Mutating an antibody Fv against a Sphingomonadales excisionase

The target, excisionase from Sphingomonadales: MGTTSTIEPIALPPKMAFAAIGVGVTKGYELIAAGELETFKIGRATRITTSSIKALVARRLEAQSKDAA

The starting Fv, numbered sequentially along each chain: VH: QVQLVESGGGLVQPGGSLRLSCAASGLTISNDWMNWVRQAPGKGLEWVSVILRSGNTYYADSVKGRFTISRHNSKNTLYLEMNSLRPEDTAVYYCARIDIDTPGELQVWGQGTTVTVSS VL: DIQLTQSPSSLSASVGDRVTITCQASQDIFFFLNWYQQKPGKAPKLLIYDATRLQTGVPSRFSASGSGTDFTFTISSLQPEDIATYYCQHTGSLSSPRSTFGGGTKVEIK

Computed backbone of the complex, before any changes:
């Protein structure tokens, strides 16, 4: 039922998430600790929600003042 | 009910000006990224402009310097001021709520208003 | 700026056929890609968001895959009501909220 025919990721492994937001591992885990990225576990694997990745990107774009042409 | 309704389209000569309006109901336009997207007859979709929640604005290269996106928060209305119009600006113009972080089901499009630039 | 190259520009297929459309980005856009259906005289309709996620209410015969630069949209069994033009869209990145649409793929029934 639901998504049984296709598995749709709602979260990414840390490496992919950090790449999507342009940060390294150290800064990435600082963002998790600060609550700017949401995580959960699947077994031992950490996952970062795509919704929190999108929200972070939006906040960063909003925080940029107007920029050059 | 969430709704966007465009108006202000029409026939204008090359070099002329028009201002398009997009009236919003069921949403507060200052809370969202608001976009203009256009489609020339028989052609594909072309992103035109966005205004962010902060008020920062961005434009496609094809319209930069000629078009201005703005909003009036108390009227809950988005605008596109179009100057120095060219025949290639002829299109149906849509306003749309499309954010990088908005869940898909919250995306909203108007039905469009037609701009024709011709002698 | 990100460029999206959509292929093919048009296609004709029979009812029941599998249809595949591709979208290639000029640089890594991760999962920031949507797919739309547009019928004549109507606004575009969102089908797929975040590269692979099916919008609520969209039939399960629609699906999409990919991340990074190569994205694929599939209709598993083409129906008469699927005659439309399909577009991919890049929704923005960390550096810019500027958006881009692919050139579109017109799908017709033989």
């Amino acid at each position: 039922m639901g998504t049984t025919s296709t598995i749709e990721p709602i979260a990414l492994p840390p490496k992919m998430a950090f790449a999507a937001i342009g940060v390294g591992v150290t800064k990435g885990y600082e963002l998790i600790a600060a609550g700017e990225l949401e995580t959960f576990k699947i077994g031992r694997a950490t996952r970062i929600t795509t919704s929190s990745i999108k929200a972070l990107v939006a906040r960063r774009l909003e925080a940029q003042s107007k920029d050059a042409a | 009910q969430v709704q966007l309704v465009e108006s202000g389209g029409g026939l204008v000569q090359p070099g002329g000006s028009l201002r398009l309006s997009c009236a919003a109901s069921g949403l507060t336009i200052s809370n969202d990224w608001m976009n203009w997207v256009r489609q020339a007859p028989g052609k594909g979709l072309e992103w035109v402009s966005v205004i962010l929640r902060s008020g920062n604005t961005y434009y496609a290269d094809s319209v930069k310097g000629r078009f201005t996106i703005s909003r009036h928060n108390s009227k809950n209305t988005l605008y596109l001021e179009m100057n120095s119009l060219r025949p290639e600006d002829t299109a149906v113009y849509y306003c749309a709520r499309i954010d990088i972080d908005t869940p898909g089901e919250l995306q909203v499009w108007g039905q469009g208003t037609t701009v024709t630039v011709s002698s | 700026d990100i460029q999206l190259t959509q292929s093919p520009s048009s296609l004709s297929a029979s009812v029941g056929d599998r249809v595949t459309i591709t979208c290639q980005a000029s640089q890594d856009i991760f999962f920031f890609l949507n797919w739309y259906q547009q019928k004549p005289g109507k606004a575009p309709k969102l089908l797929i968001y975040d590269a692979t996620r099916l919008q609520t209410g969209v039939p399960s015969r629609f699906s999409a895959s990919g991340s990074g630069t190569d994205f694929t949209f599939t209709i598993s069994s083409l129906q008469p009501e699927d005659i439309a033009t399909y577009y991919c869209q890049h929704t923005g990145s960390l550096s810019s909220p500027r958006s881009t649409f692919g050139g579109g793929t017109k799908v017709e029934i033989k």

All structures and binding effects here were predicted by computer, and none was measured.

1. The first candidate had tyrosine in place of light Asp50 and leucine in place of light Thr52, both in CDR-L2. Asp50 had formed a salt bridge with target Lys54, while Thr52 only grazed target Glu8. It ranked far worse than the starting design, which remained the incumbent. No reliable complex was predicted. Tyrosine cannot supply the negative charge that paired with the lysine, a plausible cause, though Leu52 may have contributed.

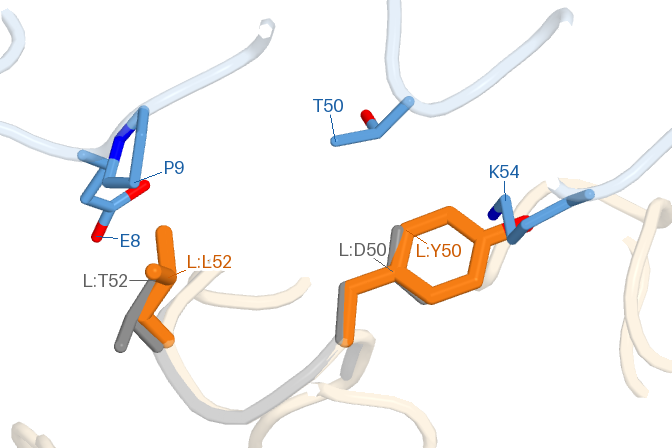
Tyrosine and leucine in place of light Asp50 and Thr52, overlaid on the earlier pose near target Glu8 and Lys54, with old side chains gray, new ones orange and target residues blue. Each close-up shows one of several predicted models, with close polar atoms joined by dashes; the text goes by what most predictions agree on, which may be fewer bonds.

2. Next came glutamine in place of heavy Ile100 and histidine in place of light Arg53. Ile100, in CDR-H3, had rested on target Val57 and Ala58, and Arg53 on target Ile10. Computed binding went down sharply, and the Fv had no dependable placement. A polar amide probably suited that nonpolar helix surface poorly, and histidine lacks arginine's reach, so either could have been responsible.

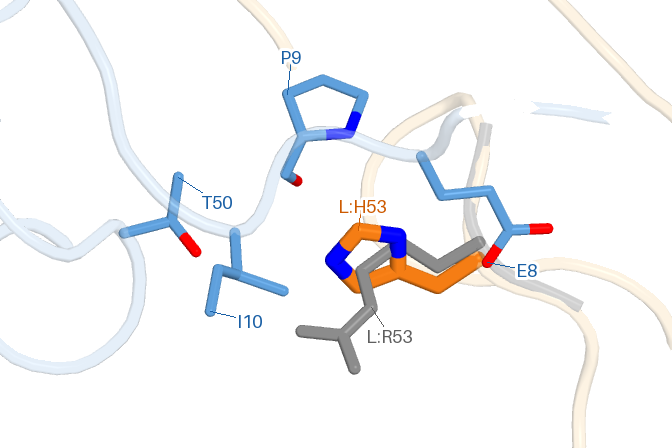
Histidine in place of light Arg53, overlaid on the earlier pose near target Glu8 and Ile10.

3. This candidate put arginine in place of heavy Asn56 and tyrosine in place of light Phe32. Asn56, in CDR-H2, had hydrogen-bonded to the backbone of target Gln64. Phe32, in CDR-L1, had brushed target Ala20, Ile53, Lys54 and Val57. The pair ranked far worse and gave no trustworthy structure. Arginine may have been too long for the backbone bond, or tyrosine's hydroxyl unwelcome in largely nonpolar surroundings.

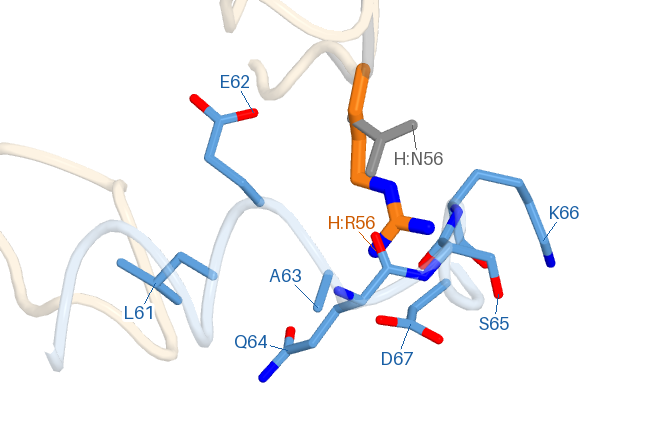
Arginine in place of heavy Asn56, overlaid on the earlier pose along target Leu61 to Asp67.

4. Here the mutations were glutamate in place of heavy Gln107, a CDR-H3 residue without stable target contact, and asparagine in place of light Arg53, which lay against target Ile10. Computed binding fell steeply, leaving the binding mode uncertain. Short, polar asparagine would be a poor substitute for arginine's long carbon stem against an isoleucine, although an indirect effect of the new heavy-chain charge could not be excluded.

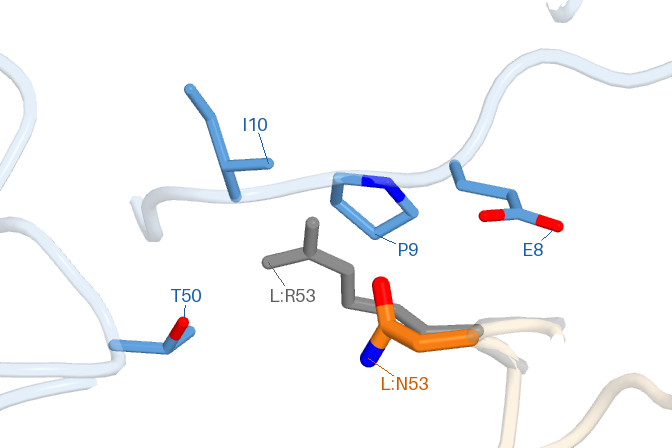
Asparagine in place of light Arg53, overlaid on the earlier pose beside target Ile10.

5. Tyrosine in place of heavy Trp33 came with glutamine in place of light Asp50. Trp33, in CDR-H1, had covered target Ala58 and Leu61 and hydrogen-bonded to Glu62, while Asp50 paired with target Lys54. The candidate ranked far below the incumbent, with no credible docking arrangement. The smaller ring may have failed to combine packing and hydrogen bonding as the indole did. Like candidate 1, this one also removed the acid facing Lys54.

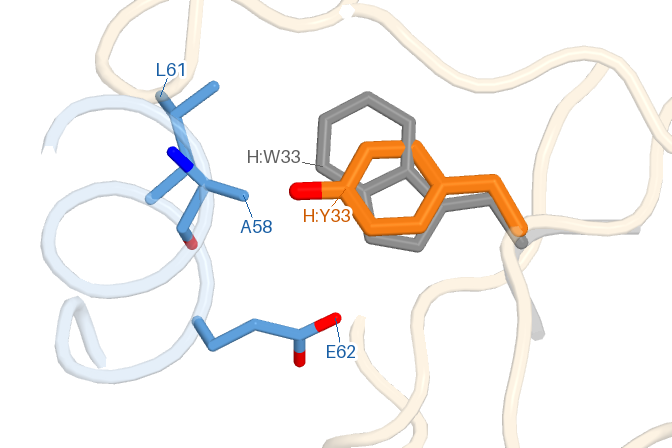
Tyrosine in place of heavy Trp33, overlaid on the earlier pose near target Ala58, Leu61 and Glu62.

6. The next pair was isoleucine in place of heavy Asp101 and lysine in place of light Arg53. Asp101, in CDR-H3, had leaned on target Lys54 and Ala58, and Arg53 on target Ile10. Computed binding was essentially unchanged, so the incumbent stayed. Ile101 kept both contacts and added target Ala55, while Lys53 still reached Ile10. Asp101's charge thus seemed dispensable, and lysine probably preserved the length that histidine and asparagine lacked.

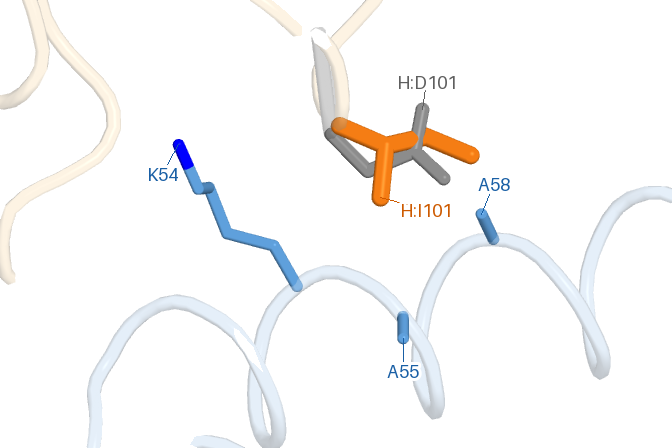
Isoleucine in place of heavy Asp101, beside target Lys54, Ala55 and Ala58.

7. This candidate carried valine in place of heavy Thr57 and valine in place of light Ser95. Thr57, in CDR-H2, had no lasting target contact, and Ser95, in CDR-L3, skimmed target Leu61 and Gln64. It ranked better and became the incumbent. Neither valine changed those contacts, but neighboring light Leu94 gained a backbone hydrogen bond to target Gln64. A small adjustment of CDR-L3 may have helped, though neither mutation could be credited alone.

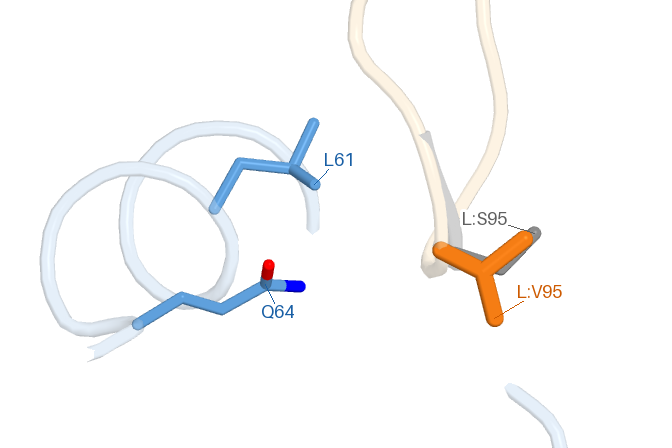
Valine in place of light Ser95, near target Leu61 and Gln64.

8. Leucine in place of light Phe31 was combined with leucine in place of light Gly92. Phe31, in CDR-L1, had packed against target Leu12, Thr50, Ile53 and Lys54, whereas Gly92, in CDR-L3, made no consistent contact. Computed binding went up, and both mutations were carried forward. Leu31 kept only Leu12, but light Phe32 now pressed on Leu12, Thr50 and Ile53, and Leu92 met target Lys54 and Val57. Light Asp50 stopped packing against Lys54, and light Leu94 left target Arg60. The smaller residue 31 probably made room for the neighboring ring while Leu92 added nonpolar surface.

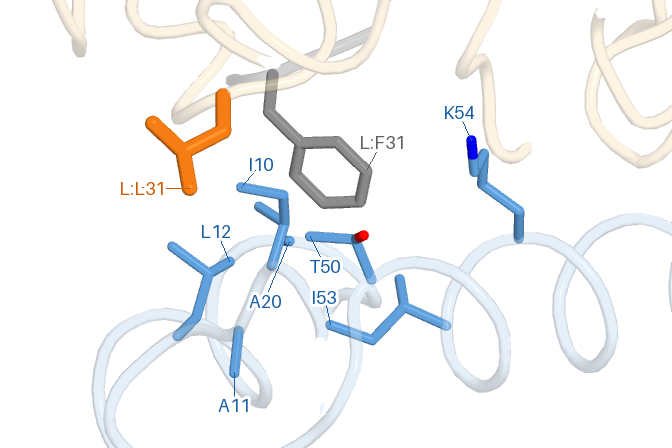
Leucine in place of light Phe31, among target Leu12, Thr50, Ile53 and Lys54.

9. Then came serine in place of light Leu92 and histidine in place of light Val95. Leu92 had sat against target Lys54 and Val57, and Val95 by now made a backbone hydrogen bond with target Gln64. This ranked far worse. His95 kept the bond, but Ser92 merely brushed target Leu61. Light Phe32 lost target Leu12 and Thr50, and light Asp50 lost a contact with target Ile10. The likeliest reading was that leucine's bulk had supported the surrounding packing, although histidine was not tested separately.

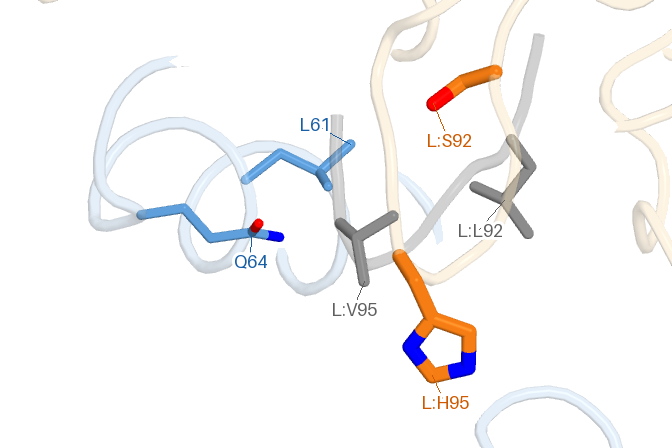
Serine and histidine in place of light Leu92 and Val95, near target Leu61 and Gln64, with the old binder overlaid on the new pose.

10. Two CDR-H2 mutations followed, valine in place of heavy Leu52 and leucine in place of heavy Arg53. Leu52 had contacted target Leu61 and Glu62. Arg53 had engaged Glu62 through packing, a salt bridge and a backbone hydrogen bond. Computed binding dropped a long way, and no convincing complex emerged. Leucine cannot pair with a carboxylate and valine has less reach than Leu52, so the hold on Glu62 probably weakened.

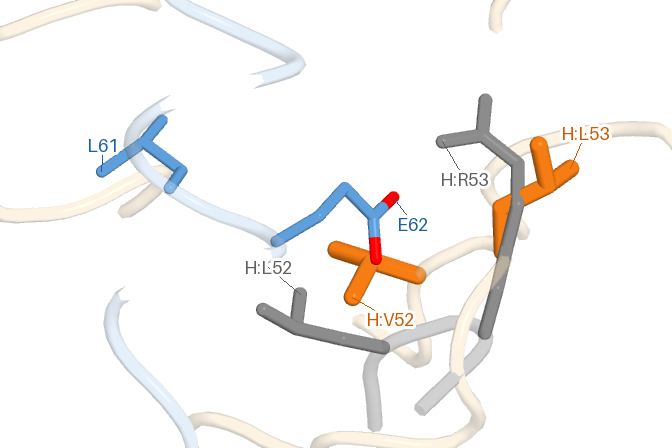
Valine and leucine in place of heavy Leu52 and Arg53, near target Leu61 and Glu62.

11. In CDR-L3, this candidate had aspartate in place of light Thr91 and tyrosine in place of light Ser96. Thr91 had made no regular target contact, and Ser96 only grazed target Leu61. It ranked better and took over as the incumbent. Asp91 stayed clear of the target and Tyr96 was as marginal as the serine. The only gain was heavy Ser54 packing against target Glu62, so the contacts did little to explain the result.

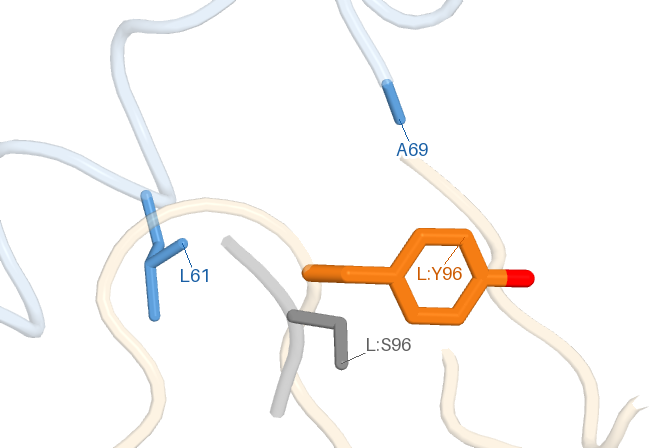
Tyrosine in place of light Ser96, with target Leu61 and Ala69.

12. Phenylalanine in place of light Leu31 restored the original residue, alongside leucine in place of light Val95. Leu31 had touched target Leu12, and Val95 had its backbone bond to target Gln64. Computed binding went far down. Phe31 regained its old contacts and light Asp50 packed against target Lys54 again, but light Phe32 lost target Leu12 and Thr50, and light Phe30 lost target Met16. Leu95 gave up the Gln64 bond and only skimmed target Ala19, Ala20 and Gly22. The rings at 31 and 32 apparently competed for one surface, though the displaced residue 95 could also have mattered.

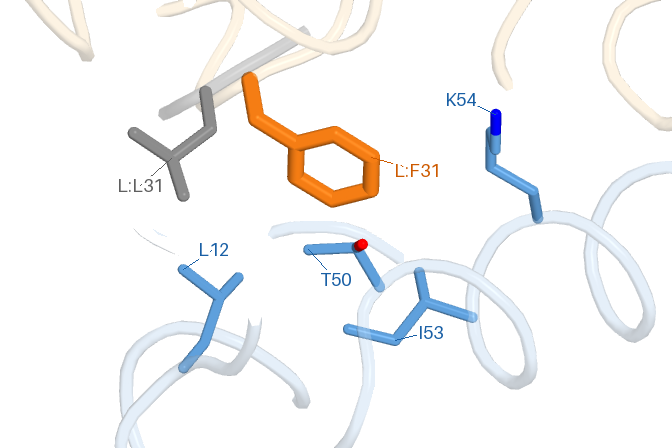
Phenylalanine in place of light Leu31, near target Leu12, Thr50, Ile53 and Lys54, with the old binder overlaid on the new pose.

13. This candidate used threonine in place of heavy Arg53 and lysine in place of light Arg53. The heavy arginine had formed the salt bridge to target Glu62. The light one now lay against target Ile7 and Ile10 and hydrogen-bonded to the Glu8 backbone. The result ranked far worse, without a reliable predicted complex. Lysine's acceptance in candidate 6 pointed toward the lost salt bridge, but the light arginine had since acquired contacts that lysine might not reproduce.

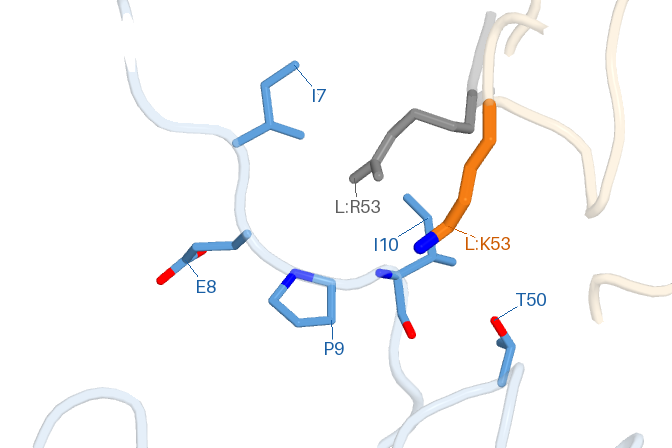
Lysine in place of light Arg53, overlaid on the earlier pose near target Ile7, Glu8 and Ile10.

14. Next were phenylalanine in place of light Ser93 and tyrosine in place of light Val95. Ser93 had lightly touched target Val57 and Leu61, and Val95 bonded through its backbone to target Gln64. The candidate ranked about level with the incumbent and was not kept. Phe93 remained peripheral and Tyr95 preserved the bond. Both sites seemed to have room for a ring but little for it to pack against.

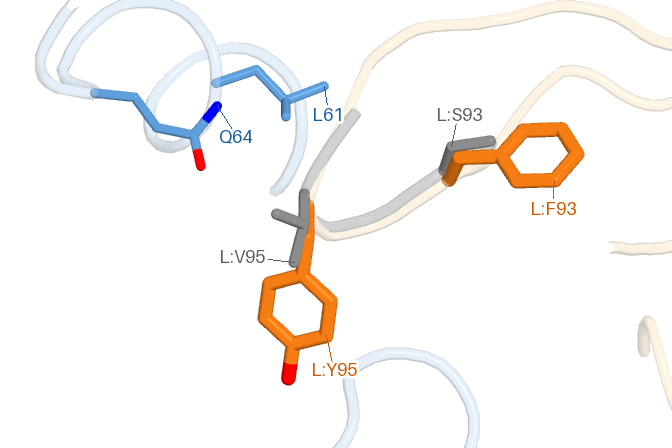
Phenylalanine and tyrosine in place of light Ser93 and Val95, near target Leu61 and Gln64.

15. Tyrosine in place of light Phe32 was paired with leucine in place of light Ser93. Phe32 had been nestled against target Leu12, Thr50, Ile53 and Lys54, while Ser93 just reached target Val57 and Leu61. Computed binding went down heavily, and the Fv's position became uncertain. Since position 93 had accepted a larger residue, and Tyr32 also featured in candidate 3, a poorly accommodated hydroxyl was the more likely cause.

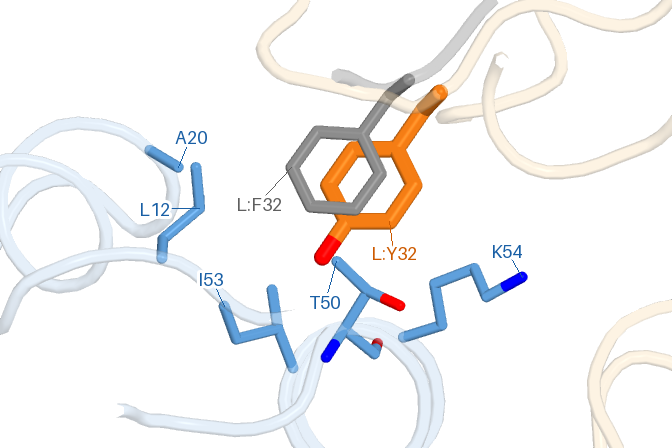
Tyrosine in place of light Phe32, overlaid on the earlier pose among target Leu12, Thr50, Ile53 and Lys54.

Candidate 11 was the best overall, ranking far better than the start with a confidently predicted interface. It carried heavy Val57 and light Leu31, Asp91, Leu92, Val95 and Tyr96.

Its sequence: VH: QVQLVESGGGLVQPGGSLRLSCAASGLTISNDWMNWVRQAPGKGLEWVSVILRSGNVYYADSVKGRFTISRHNSKNTLYLEMNSLRPEDTAVYYCARIDIDTPGELQVWGQGTTVTVSS VL: DIQLTQSPSSLSASVGDRVTITCQASQDIFLFLNWYQQKPGKAPKLLIYDATRLQTGVPSRFSASGSGTDFTFTISSLQPEDIATYYCQHDLSLVYPRSTFGGGTKVEIK

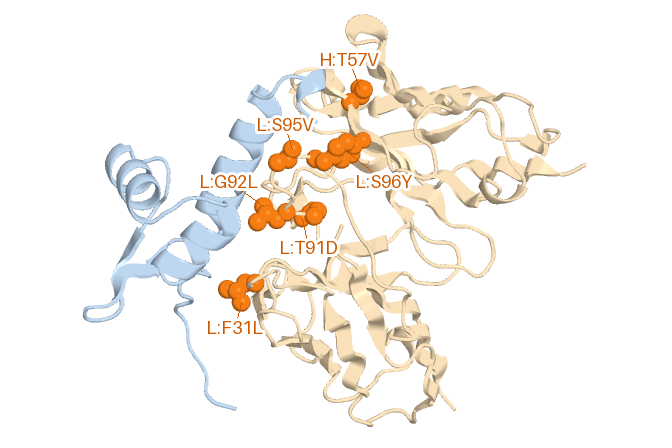
The whole final complex, with the target pale blue, the binder pale orange and side chains that differ from the start as orange spheres.

Since mutations came in pairs, preferences at single positions are inferences. The predictions favored nonpolar cover for the target helix running from Thr50 to Glu62: light Phe32 against Thr50, Ile53 and nearby Leu12, light Leu92 and Leu94 and heavy Ile100 around Val57, and heavy Trp33 over Ala58 and Leu61. Leucine at light 31 appeared to leave Phe32 the room it needed, while light Phe30 covered target Met16, Ala19 and Ala20.

They also favored complementary charges, with light Asp50 facing target Lys54 and heavy Arg53 facing target Glu62, the latter supported by hydrogen bonds from heavy Trp33 and Ser54. At the edges, they favored a long side chain at light 53 against target Ile10, and hydrogen bonds to target Gln64 from heavy Asn56, heavy Tyr58 and the CDR-L3 backbone.

Light 93 and heavy 101 looked permissive. The changes to avoid, on these predictions, were removing either salt bridge, putting polar residues at heavy 100 or light 92, adding a hydroxyl to light Phe32, and crowding that ring with a second one at light 31.